# Changing a minibinder against malonate decarboxylase subunit beta

The target is biotin-independent malonate decarboxylase subunit beta from Pseudomonadota.

Target sequence: MSSHSFYEADARERIHGLLDKGSFAEFVGPARRIISPHLAQLDQPGAFDDGIVVGAGRLKGRDVLIAAQQGQFMGGGVGEVHGAKLTGLLERAVAVRPDAVLLLLDSGGVRLHEANAGLIAISEIMRAVLATRAAGIPVYALIGSGNGAFGGMGIVARCCTAVVMSEEGRLS

Starting binder sequence: MKEEIKKNPVLDFGLDLIIKLAKRYPEPVKIELPDGSTIYLAPDGIVYVTTKDGVSTIDVKDD

Modelled complex:
């Protein structure tokens, strides 16, 4: 059953609620199947996506690439696989040239158990966002979830072309 | 204002995005663009597009 607010919806619910009906195709790649040795005991439904869903779809008929972080998975913490999926999406955007890239952020920052890899991931994501923008492809950060976009992910959001904020998120 | 919006791809897509959010989710939202323009969905269901040339309104229920 669908959530009543964007703030409470999980990652796939947010994607399906935003994109044109039936248009979303989730990417399944090697990074999605790699589970960090430090996270071996976190094998739950969706655990192999490392807390982030990436794919392609349409929004009012426009082609988009989209990523949605799942804040309920480790507080939306960014680890090595999580970060690689996000940079991979952005690199794909440069090649495919969608009308826009949508980043649905819900992250408390770098994953504690992967701190060094998480920090490297943040810098690679920032680089990929800027490269995507330099290629003429706008990147929209959507912030309106429980964790928001803290720490390194806040910096990532500020690198984006535009930031979409709900009043329940960060507006006063 | 529609012709000016179509000449600005970032603003044009941003408007489509906020309309999709408004029709699916009942929360007010704001988009801030690099040129200082904003798109704001107010609680009354009216979208305010602010640019250097002024303010325009769009009623989301009019699709």
């Amino acid at each position: 059953m669908s959530s009543h607010s964007f703030y409470e919806a999980d990652a796939r619910e947010r994607i399906h609620g935003l994109l044109d009906k039936g248009s979303f195709a989730e990417f399944v790649g090697p990074a999605r199947r790699i589970i960090s040795p430090h996270l071996a005991q976190l094998d739950q439904p969706g655990a192999f996506d490392d807390g982030i869903v990436v794919g392609a779809g349409r929004l009012k008929g426009r082609d988009v690439l989209i990523a949605a972080q799942q804040g309920q998975f480790m507080g939306g913490g960014v680890g090595e696989v999580h970060g690689a999926k996000l940079t991979g999406l952005l690199e794909r955007a440069v090649a495919v040239r969608p009308d826009a890239v949508l980043l649905l952020l819900d992250s408390g920052g770098v994953r504690l158990h992967e701190a060094n890899a998480g920090l490297i991931a943040i810098s690679e994501i920032m680089r990929a966002v800027l490269a995507t923008r330099a290629a003429g492809i706008p990147v929209y950060a959507l912030i309106g979830s429980g964790n928001g976009a803290f720490g390194g992910m806040g910096i990532v959001a500020r690198c984006c072309t535009a930031v979409v904020m709900s009043e329940e998120g960060r507006l006063s | 204002m529609k012709e000016e919006i179509k000449k600005n791809p970032v603003l044009d897509f941003g408007l489509d995005l906020i309309i999709k959010l408004a029709k699916r989710y009942p929360e007010p939202v704001k988009i801030e663009l690099p040129d200082g323009s904003t798109i704001y969905l107010a609680p009354d269901g009216i979208v305010y597009v602010t640019t250097k040339d002024g303010v325009s309104t769009i009623d989301v229920k009019d699709d």

All structures and binding outcomes here are computed predictions, and none has been measured.

## Variant 1

Q: Would changing binder phenylalanine 13 to tyrosine and isoleucine 19 to glutamine give a better binder?

A: No, the prediction is a far worse binder. Binder Phe13 sits among target Arg62, Val64, Ala100, Leu102 and Tyr140, while Ile19, on the same binder helix, only grazes target Lys60. The variant cannot be placed reliably on the target. A hydroxyl may suit that largely nonpolar pocket poorly, but either change could be responsible.

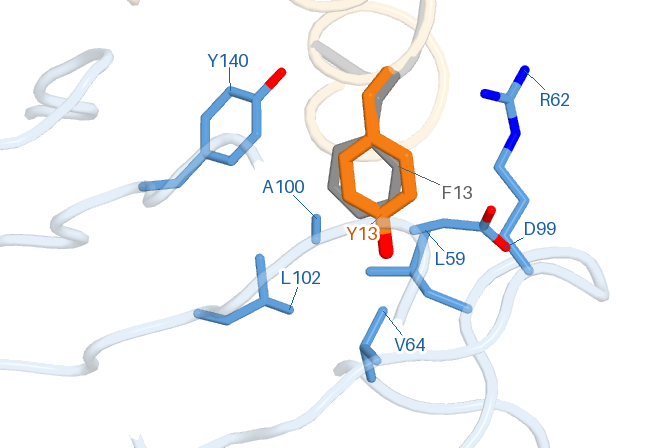
Binder phenylalanine 13 to tyrosine, with the old side chain gray, the new one orange and target residues, including Val64, Leu102 and Tyr140, blue. Throughout, dashed lines are the polar contacts of just the one model drawn; the discussion ignores those that don't recur across predictions.

## Variant 2

Q: How does predicted affinity respond to changing binder aspartate 16 to tyrosine and isoleucine 19 to valine?

A: Predicted affinity falls sharply. From the binder helix, Asp16 rests against target Lys60 and forms a salt bridge with target Arg62. No dependable complex emerges for the variant. Losing a negative charge beside these basic residues is a plausible cause, though the valine's effect cannot be separated.

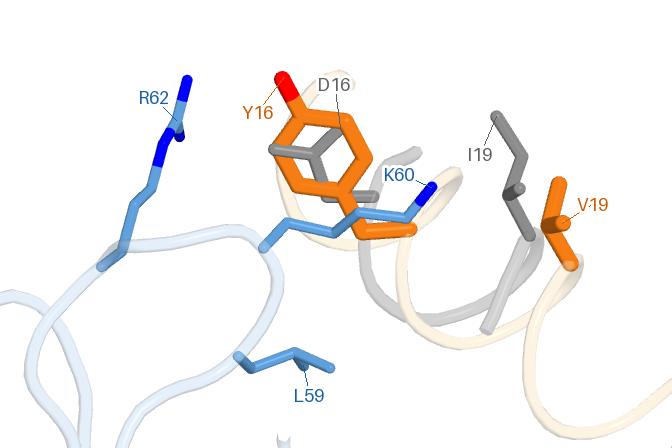
Binder aspartate 16 to tyrosine and isoleucine 19 to valine, with target Leu59, Lys60 and Arg62.

## Variant 3

Q: Would changing binder glutamate 32 to valine strengthen the grip on the target?

A: No, predicted binding stays roughly where it was. This position in the binder's first strand makes a backbone hydrogen bond to target Val163. Valine keeps that bond, which probably explains why removing the charge matters little.

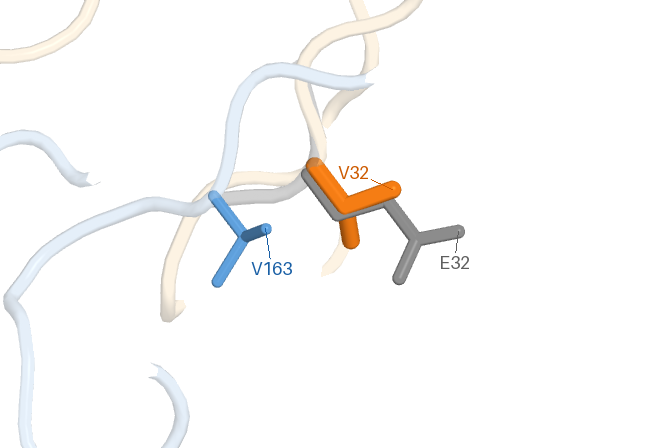
Binder glutamate 32 to valine, with target Val163.

## Variant 4

Q: With phenylalanine 13 changed to tyrosine and aspartate 16 to glutamate, does the binder hold on as well as before?

A: No, it is predicted to hold on far less well. Both original residues meet target Arg62, and the variant has no trustworthy bound arrangement. Glutamate keeps the charge but reaches farther, while tyrosine adds polarity, so either might disturb the fit.

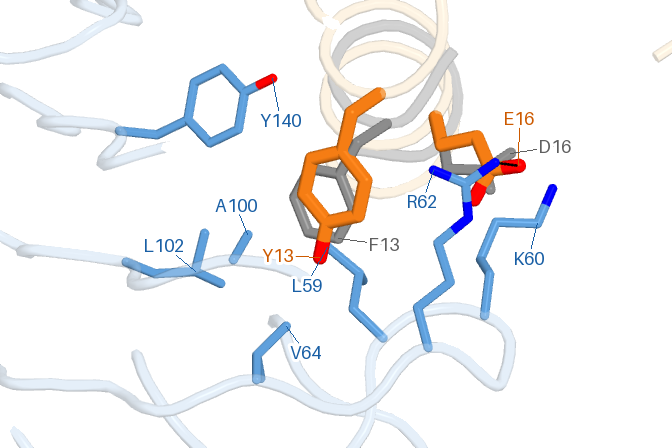
Binder phenylalanine 13 to tyrosine and aspartate 16 to glutamate, with target Lys60, Arg62 and Tyr140.

## Variant 5

Q: Does changing binder proline 34 to threonine compromise recognition of the target?

A: No, predicted recognition improves. In the loop after the first strand, binder Pro34 leans on target Thr161. Threonine keeps this contact and adds a backbone hydrogen bond to it, while binder Leu33 settles against target Ala162. Unlike proline, threonine has a backbone NH, which may let the strand pairing extend. This change is carried forward.

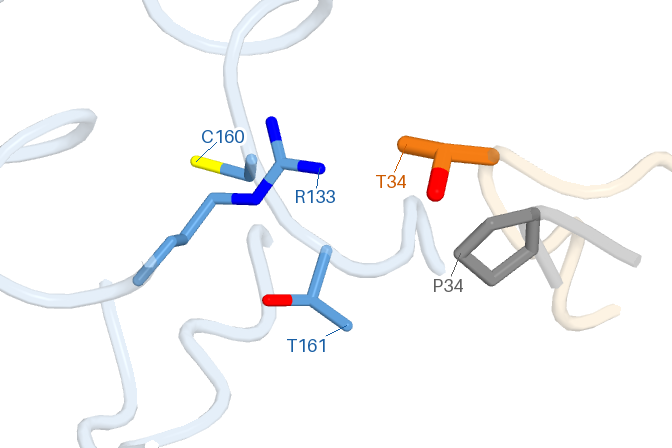
Binder proline 34 to threonine, with target Arg133, Cys160 and Thr161.

## Variant 6

Q: Would changing binder leucine 17 to valine and arginine 24 to asparagine improve on the best design so far?

A: No, a worse binder is predicted. On the helix, binder Leu17 nestles against target Leu18, Tyr140 and Leu142, whereas the shorter valine only brushes target Leu18, Leu59 and Leu142. Binder Asn24 preserves arginine's contact and hydrogen bond with target Gly17. Lost nonpolar packing therefore seems the likelier cause, although neither change is tested alone.

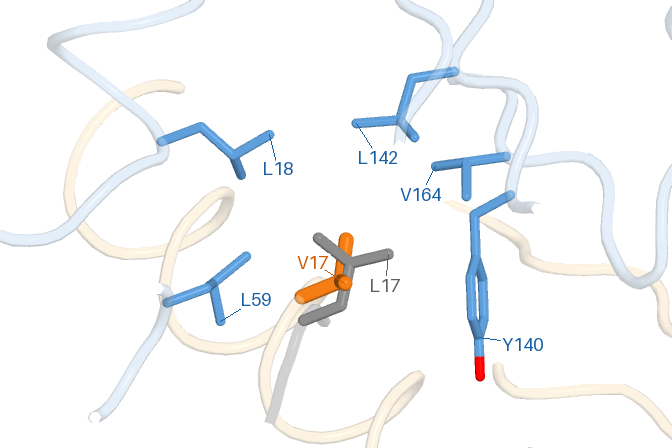
Binder leucine 17 to valine, with target Leu18, Tyr140 and Leu142.

## Variant 7

Q: What happens to predicted affinity on changing binder lysine 30 to methionine?

A: Predicted affinity holds steady. Either residue pairs the binder strand with target Met165 through the backbone, so the side chain appears secondary. Contacts shift elsewhere without a clear net effect.

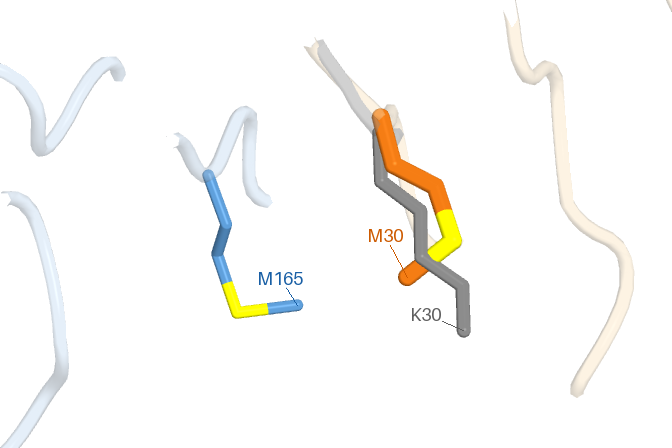
Binder lysine 30 to methionine, with target Met165.

## Variant 8

Q: Would changing binder glutamate 27 to alanine tighten the grip?

A: No, modelled binding stays about the same. Binder Glu27, in a loop, touches and hydrogen bonds to target Ser166 but lies near the like charge of target Glu168. Alanine retains only a faint contact with the latter. Relief from repulsion may offset the lost bond.

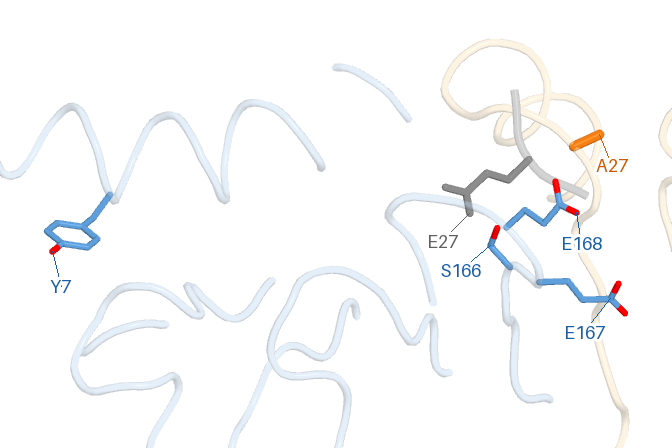
Binder glutamate 27 to alanine, with target Ser166 and Glu168.

## Variant 9

Q: After changing glutamate 32 to lysine, does the binder still hold the target as well?

A: Yes, it is expected to hold just as well. The backbone bond to target Val163 survives the charge reversal, although binder Glu27 loses its hydrogen bond to target Ser166. As with valine, the main chain seems to do the work here.

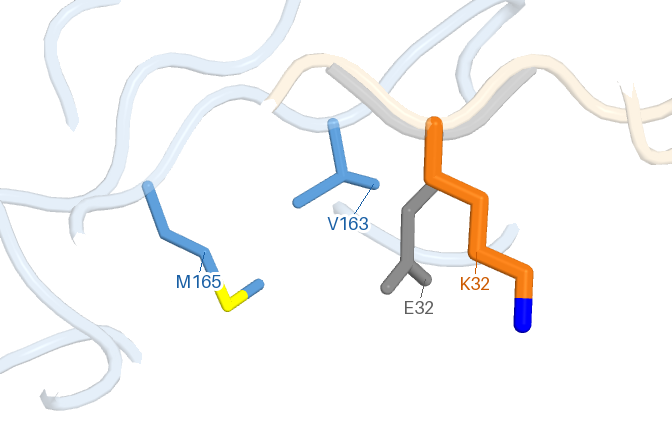
Binder glutamate 32 to lysine, with target Val163 and Met165.

## Variant 10

Q: Does changing binder phenylalanine 13 to tyrosine, by itself, compromise recognition?

A: Yes, predicted recognition is severely compromised. Tyrosine still meets target Leu59, Arg62, Ala100 and Tyr140, but no longer Val64 or Leu102. The only addition is a hydroxyl, suggesting that this pocket accommodates a polar group badly. That could also account for variants 1 and 4.

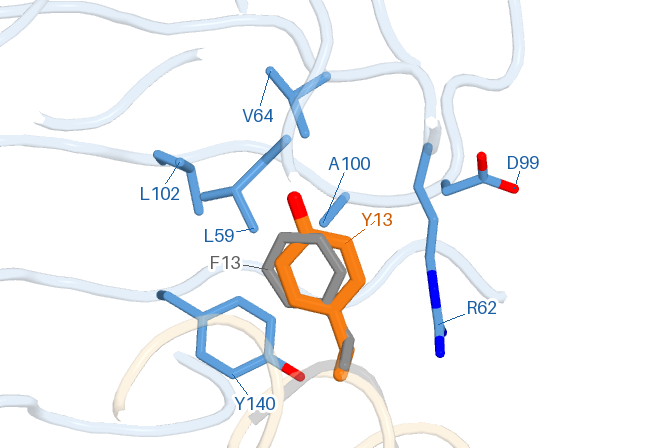
Binder phenylalanine 13 to tyrosine, with target Val64, Ala100, Leu102 and Tyr140.

## Variant 11

Q: Would changing binder phenylalanine 13 to tyrosine and leucine 33 to arginine yield a better binder?

A: No, the computed result is far worse. Binder Leu33 ends the first strand against target Ala162, and with both changes no credible complex is found. Tyrosine alone already causes a large loss, so arginine's own effect remains unknown.

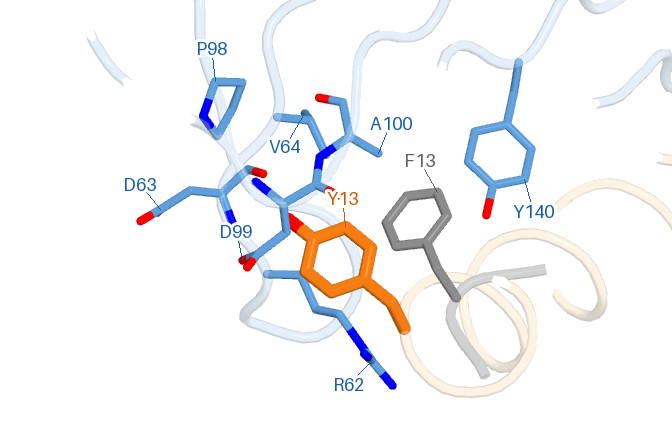
Binder phenylalanine 13 to tyrosine, overlaid on the earlier design's pose, with target Arg62, Val64 and Tyr140.

## Variant 12

Q: How does changing binder phenylalanine 13 to aspartate affect predicted affinity?

A: Predicted affinity drops steeply. The variant's placement is too uncertain to read new contacts. Aspartate would put a charge where the ring meets target Val64, Ala100 and Leu102, and the cost of shedding its water probably outweighs any attraction to target Arg62.

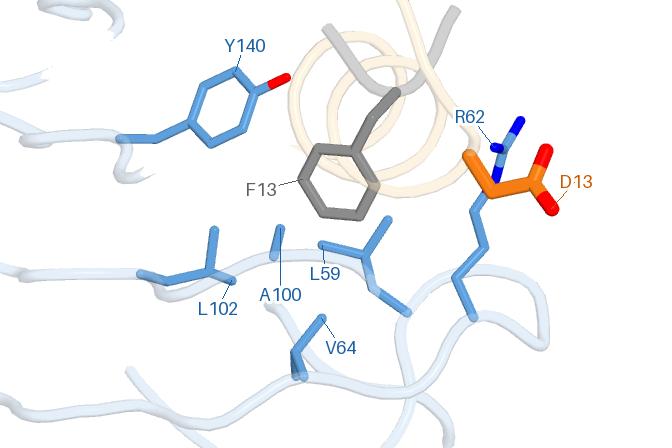
Binder phenylalanine 13 to aspartate, overlaid on the earlier design's pose, with target Arg62, Val64 and Leu102.

## Variant 13

Q: Would changing binder valine 29 to tryptophan strengthen the grip?

A: Yes, it strengthens predicted binding. At the start of the first strand, binder Val29 scarcely reaches target Val164 and Met165. Tryptophan lies against both, as well as target Phe6 and Ser166, and binder Tyr25 gains contact with target His4 and Ser5. The large ring apparently fills space that valine leaves open. It joins Thr34 in the best design so far.

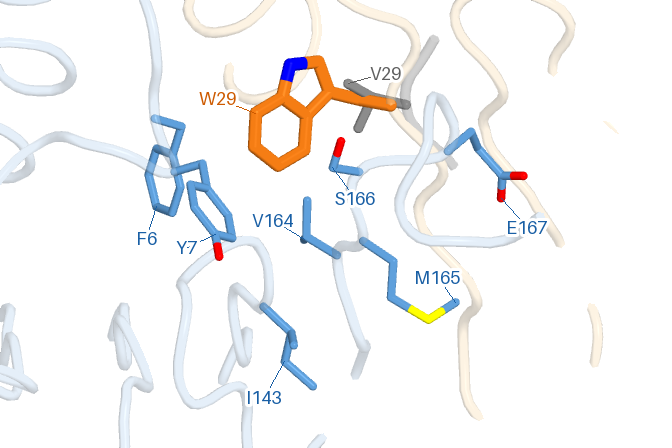
Binder valine 29 to tryptophan, with target Phe6, Val164, Met165 and Ser166.

## Variant 14

Q: With valine 10 changed to glutamine and glutamate 32 to threonine, does the binder hold on as well as before?

A: Yes, and it is predicted to hold even better. On the helix, binder Gln10 keeps the backbone hydrogen bond to target Tyr140 and the contact with target Thr161, but loses valine's packing against that tyrosine. Binder Thr32 keeps the backbone bond to target Val163. Elsewhere, binder Arg24, Pro26 and Glu27 gain contacts at target His4 or Ser5, while other contacts disappear. The contacts do not clearly explain the gain or single out either change. Both are carried forward.

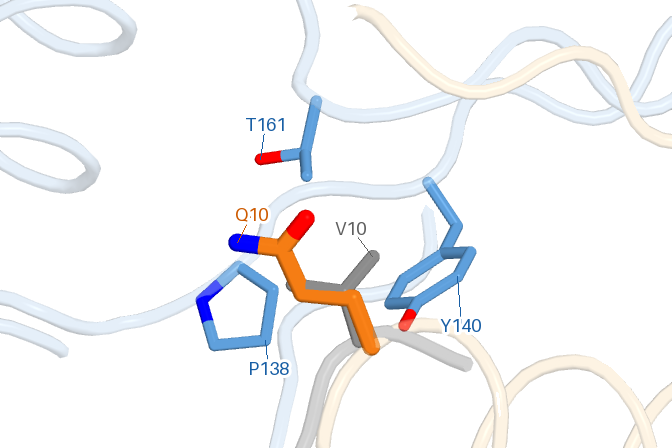
Binder valine 10 to glutamine, with target Pro138, Tyr140 and Thr161.

## Variant 15

Q: Does changing binder phenylalanine 13 to isoleucine compromise recognition?

A: No, predicted recognition is essentially unaffected. Isoleucine stays against target Arg62, Ala100 and Tyr140 while giving up Val64 and Leu102. Tyrosine loses those same contacts and fares far worse, so nonpolar character seems more important than reach or an aromatic ring. The binder keeps Phe13.

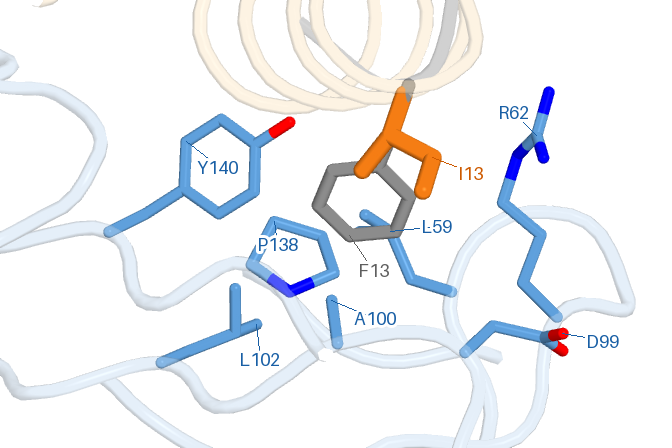
Binder phenylalanine 13 to isoleucine, with target Arg62, Ala100 and Tyr140.

## Variant 16

Q: Would changing binder tyrosine 25 to glutamate make a better binder?

A: No, it is expected to make a worse one. In the loop after the helix, binder Tyr25 lies across target Ser5 and Phe6. Glutamate still touches target Phe6 and hydrogen bonds to its backbone, but both it and binder Pro26 lose touch with target Ser5. Binder Leu17 also leaves target Leu142. The new bond apparently cannot make up for the lost packing.

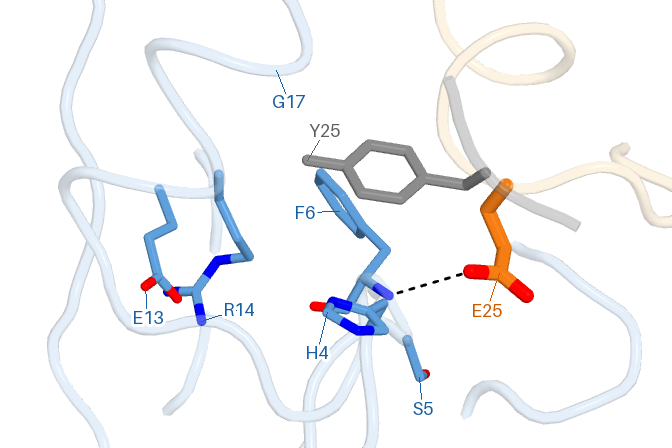
Binder tyrosine 25 to glutamate, with target His4, Ser5 and Phe6.

## Variant 17

Q: What does changing binder phenylalanine 13 to asparagine do to predicted affinity?

A: Predicted affinity falls a long way. Asparagine hydrogen bonds to target Arg62 and the backbone of target Asp99, and still touches target Tyr140, but abandons the pocket's Val64, Ala100 and Leu102. Even a neutral polar group with bonding partners seems a poor substitute for a hydrophobic one.

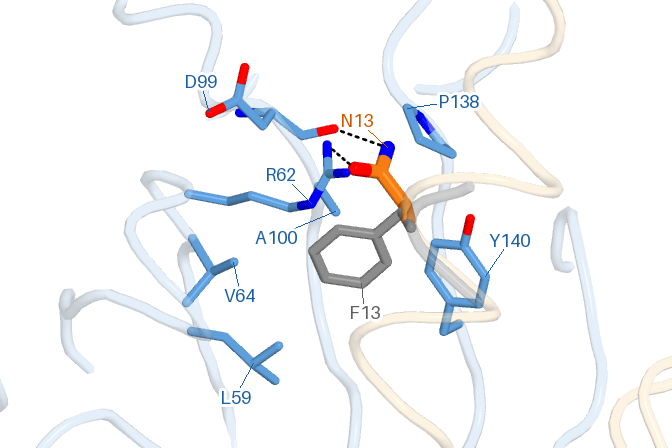
Binder phenylalanine 13 to asparagine, with target Arg62, Asp99 and Tyr140.

## Variant 18

Q: Would changing binder leucine 41 to tyrosine firm up the grip?

A: No, computed binding remains about level. Neither side chain at this position in the binder's second strand makes lasting contact with the target, which probably explains the indifference.

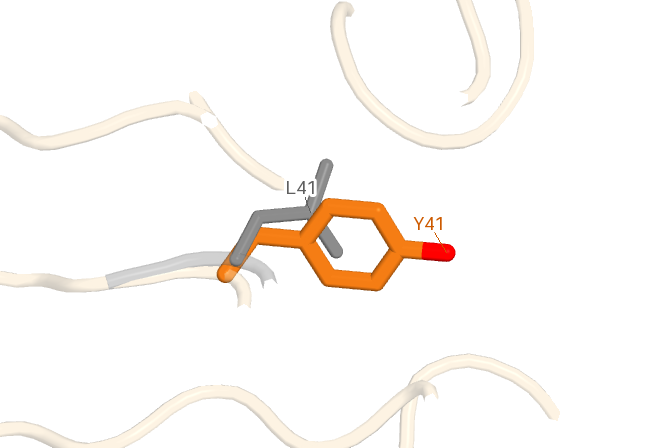
Binder leucine 41 to tyrosine, with no target residue close enough to draw.

## Variant 19

Q: After changing leucine 41 to tyrosine and proline 43 to lysine, does the binder hold on as well?

A: Yes, just as well in the prediction. Binder position 43 lies in a loop and, like position 41, does not consistently engage the target before or after. Neither change is kept.

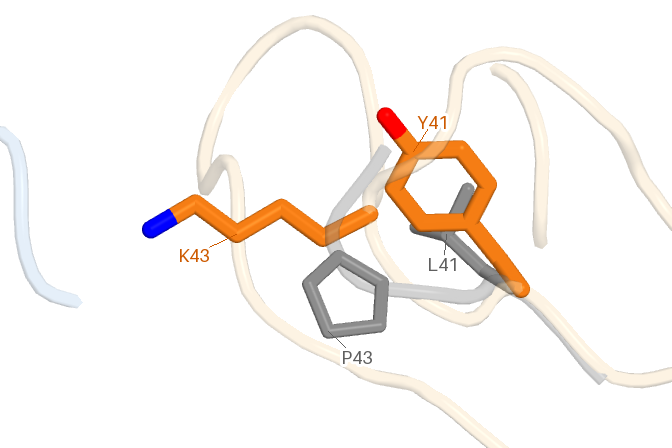
Binder leucine 41 to tyrosine and proline 43 to lysine, with no target residue near enough to show.

## The final design and what the target wants

The best design overall comes from variant 14 and is predicted to bind far better than the start. It combines valine 10 to glutamine, valine 29 to tryptophan, glutamate 32 to threonine and proline 34 to threonine.

Final binder sequence: MKEEIKKNPQLDFGLDLIIKLAKRYPEPWKITLTDGSTIYLAPDGIVYVTTKDGVSTIDVKDD

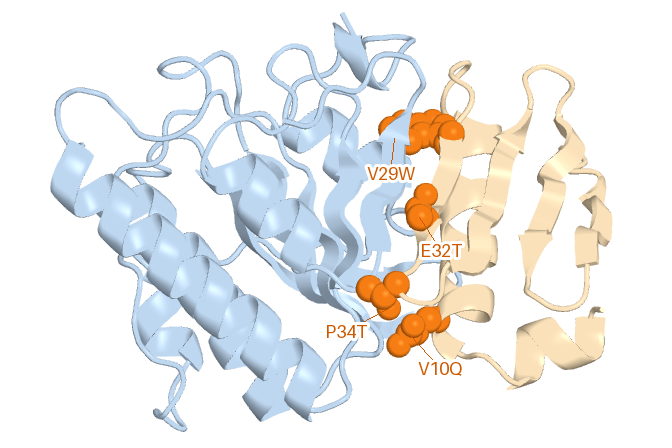
The final complex, with the target pale blue, the binder pale orange and side chains that differ from the start as orange spheres.

On the binder helix, the predictions favor a nonpolar residue at position 13, either phenylalanine or isoleucine, facing target Ala100 and Tyr140. Binder Leu17 and Leu21 cover target Leu18 and Leu142. Complementary charges border this patch: binder Asp12 and Asp16 pair with target Arg62, and binder Lys20 with target Asp20, although no variant isolates these salt bridges.

Beyond the helix, the predictions favor aromatic residues at binder positions 25 and 29, with tyrosine and tryptophan both meeting target Phe6. Binder positions 30, 32 and 34 bond through their backbones to target Met165, Val163 and Thr161. Positions 30 and 32 tolerate the side chains tried, while position 34 does better with threonine than proline.

The predictions argue most strongly against polar or charged groups at binder position 13, even tyrosine's hydroxyl, and also against glutamate at position 25. Shortening binder Leu17 or removing the charge of binder Asp16 looks risky too, though that evidence comes only from paired changes.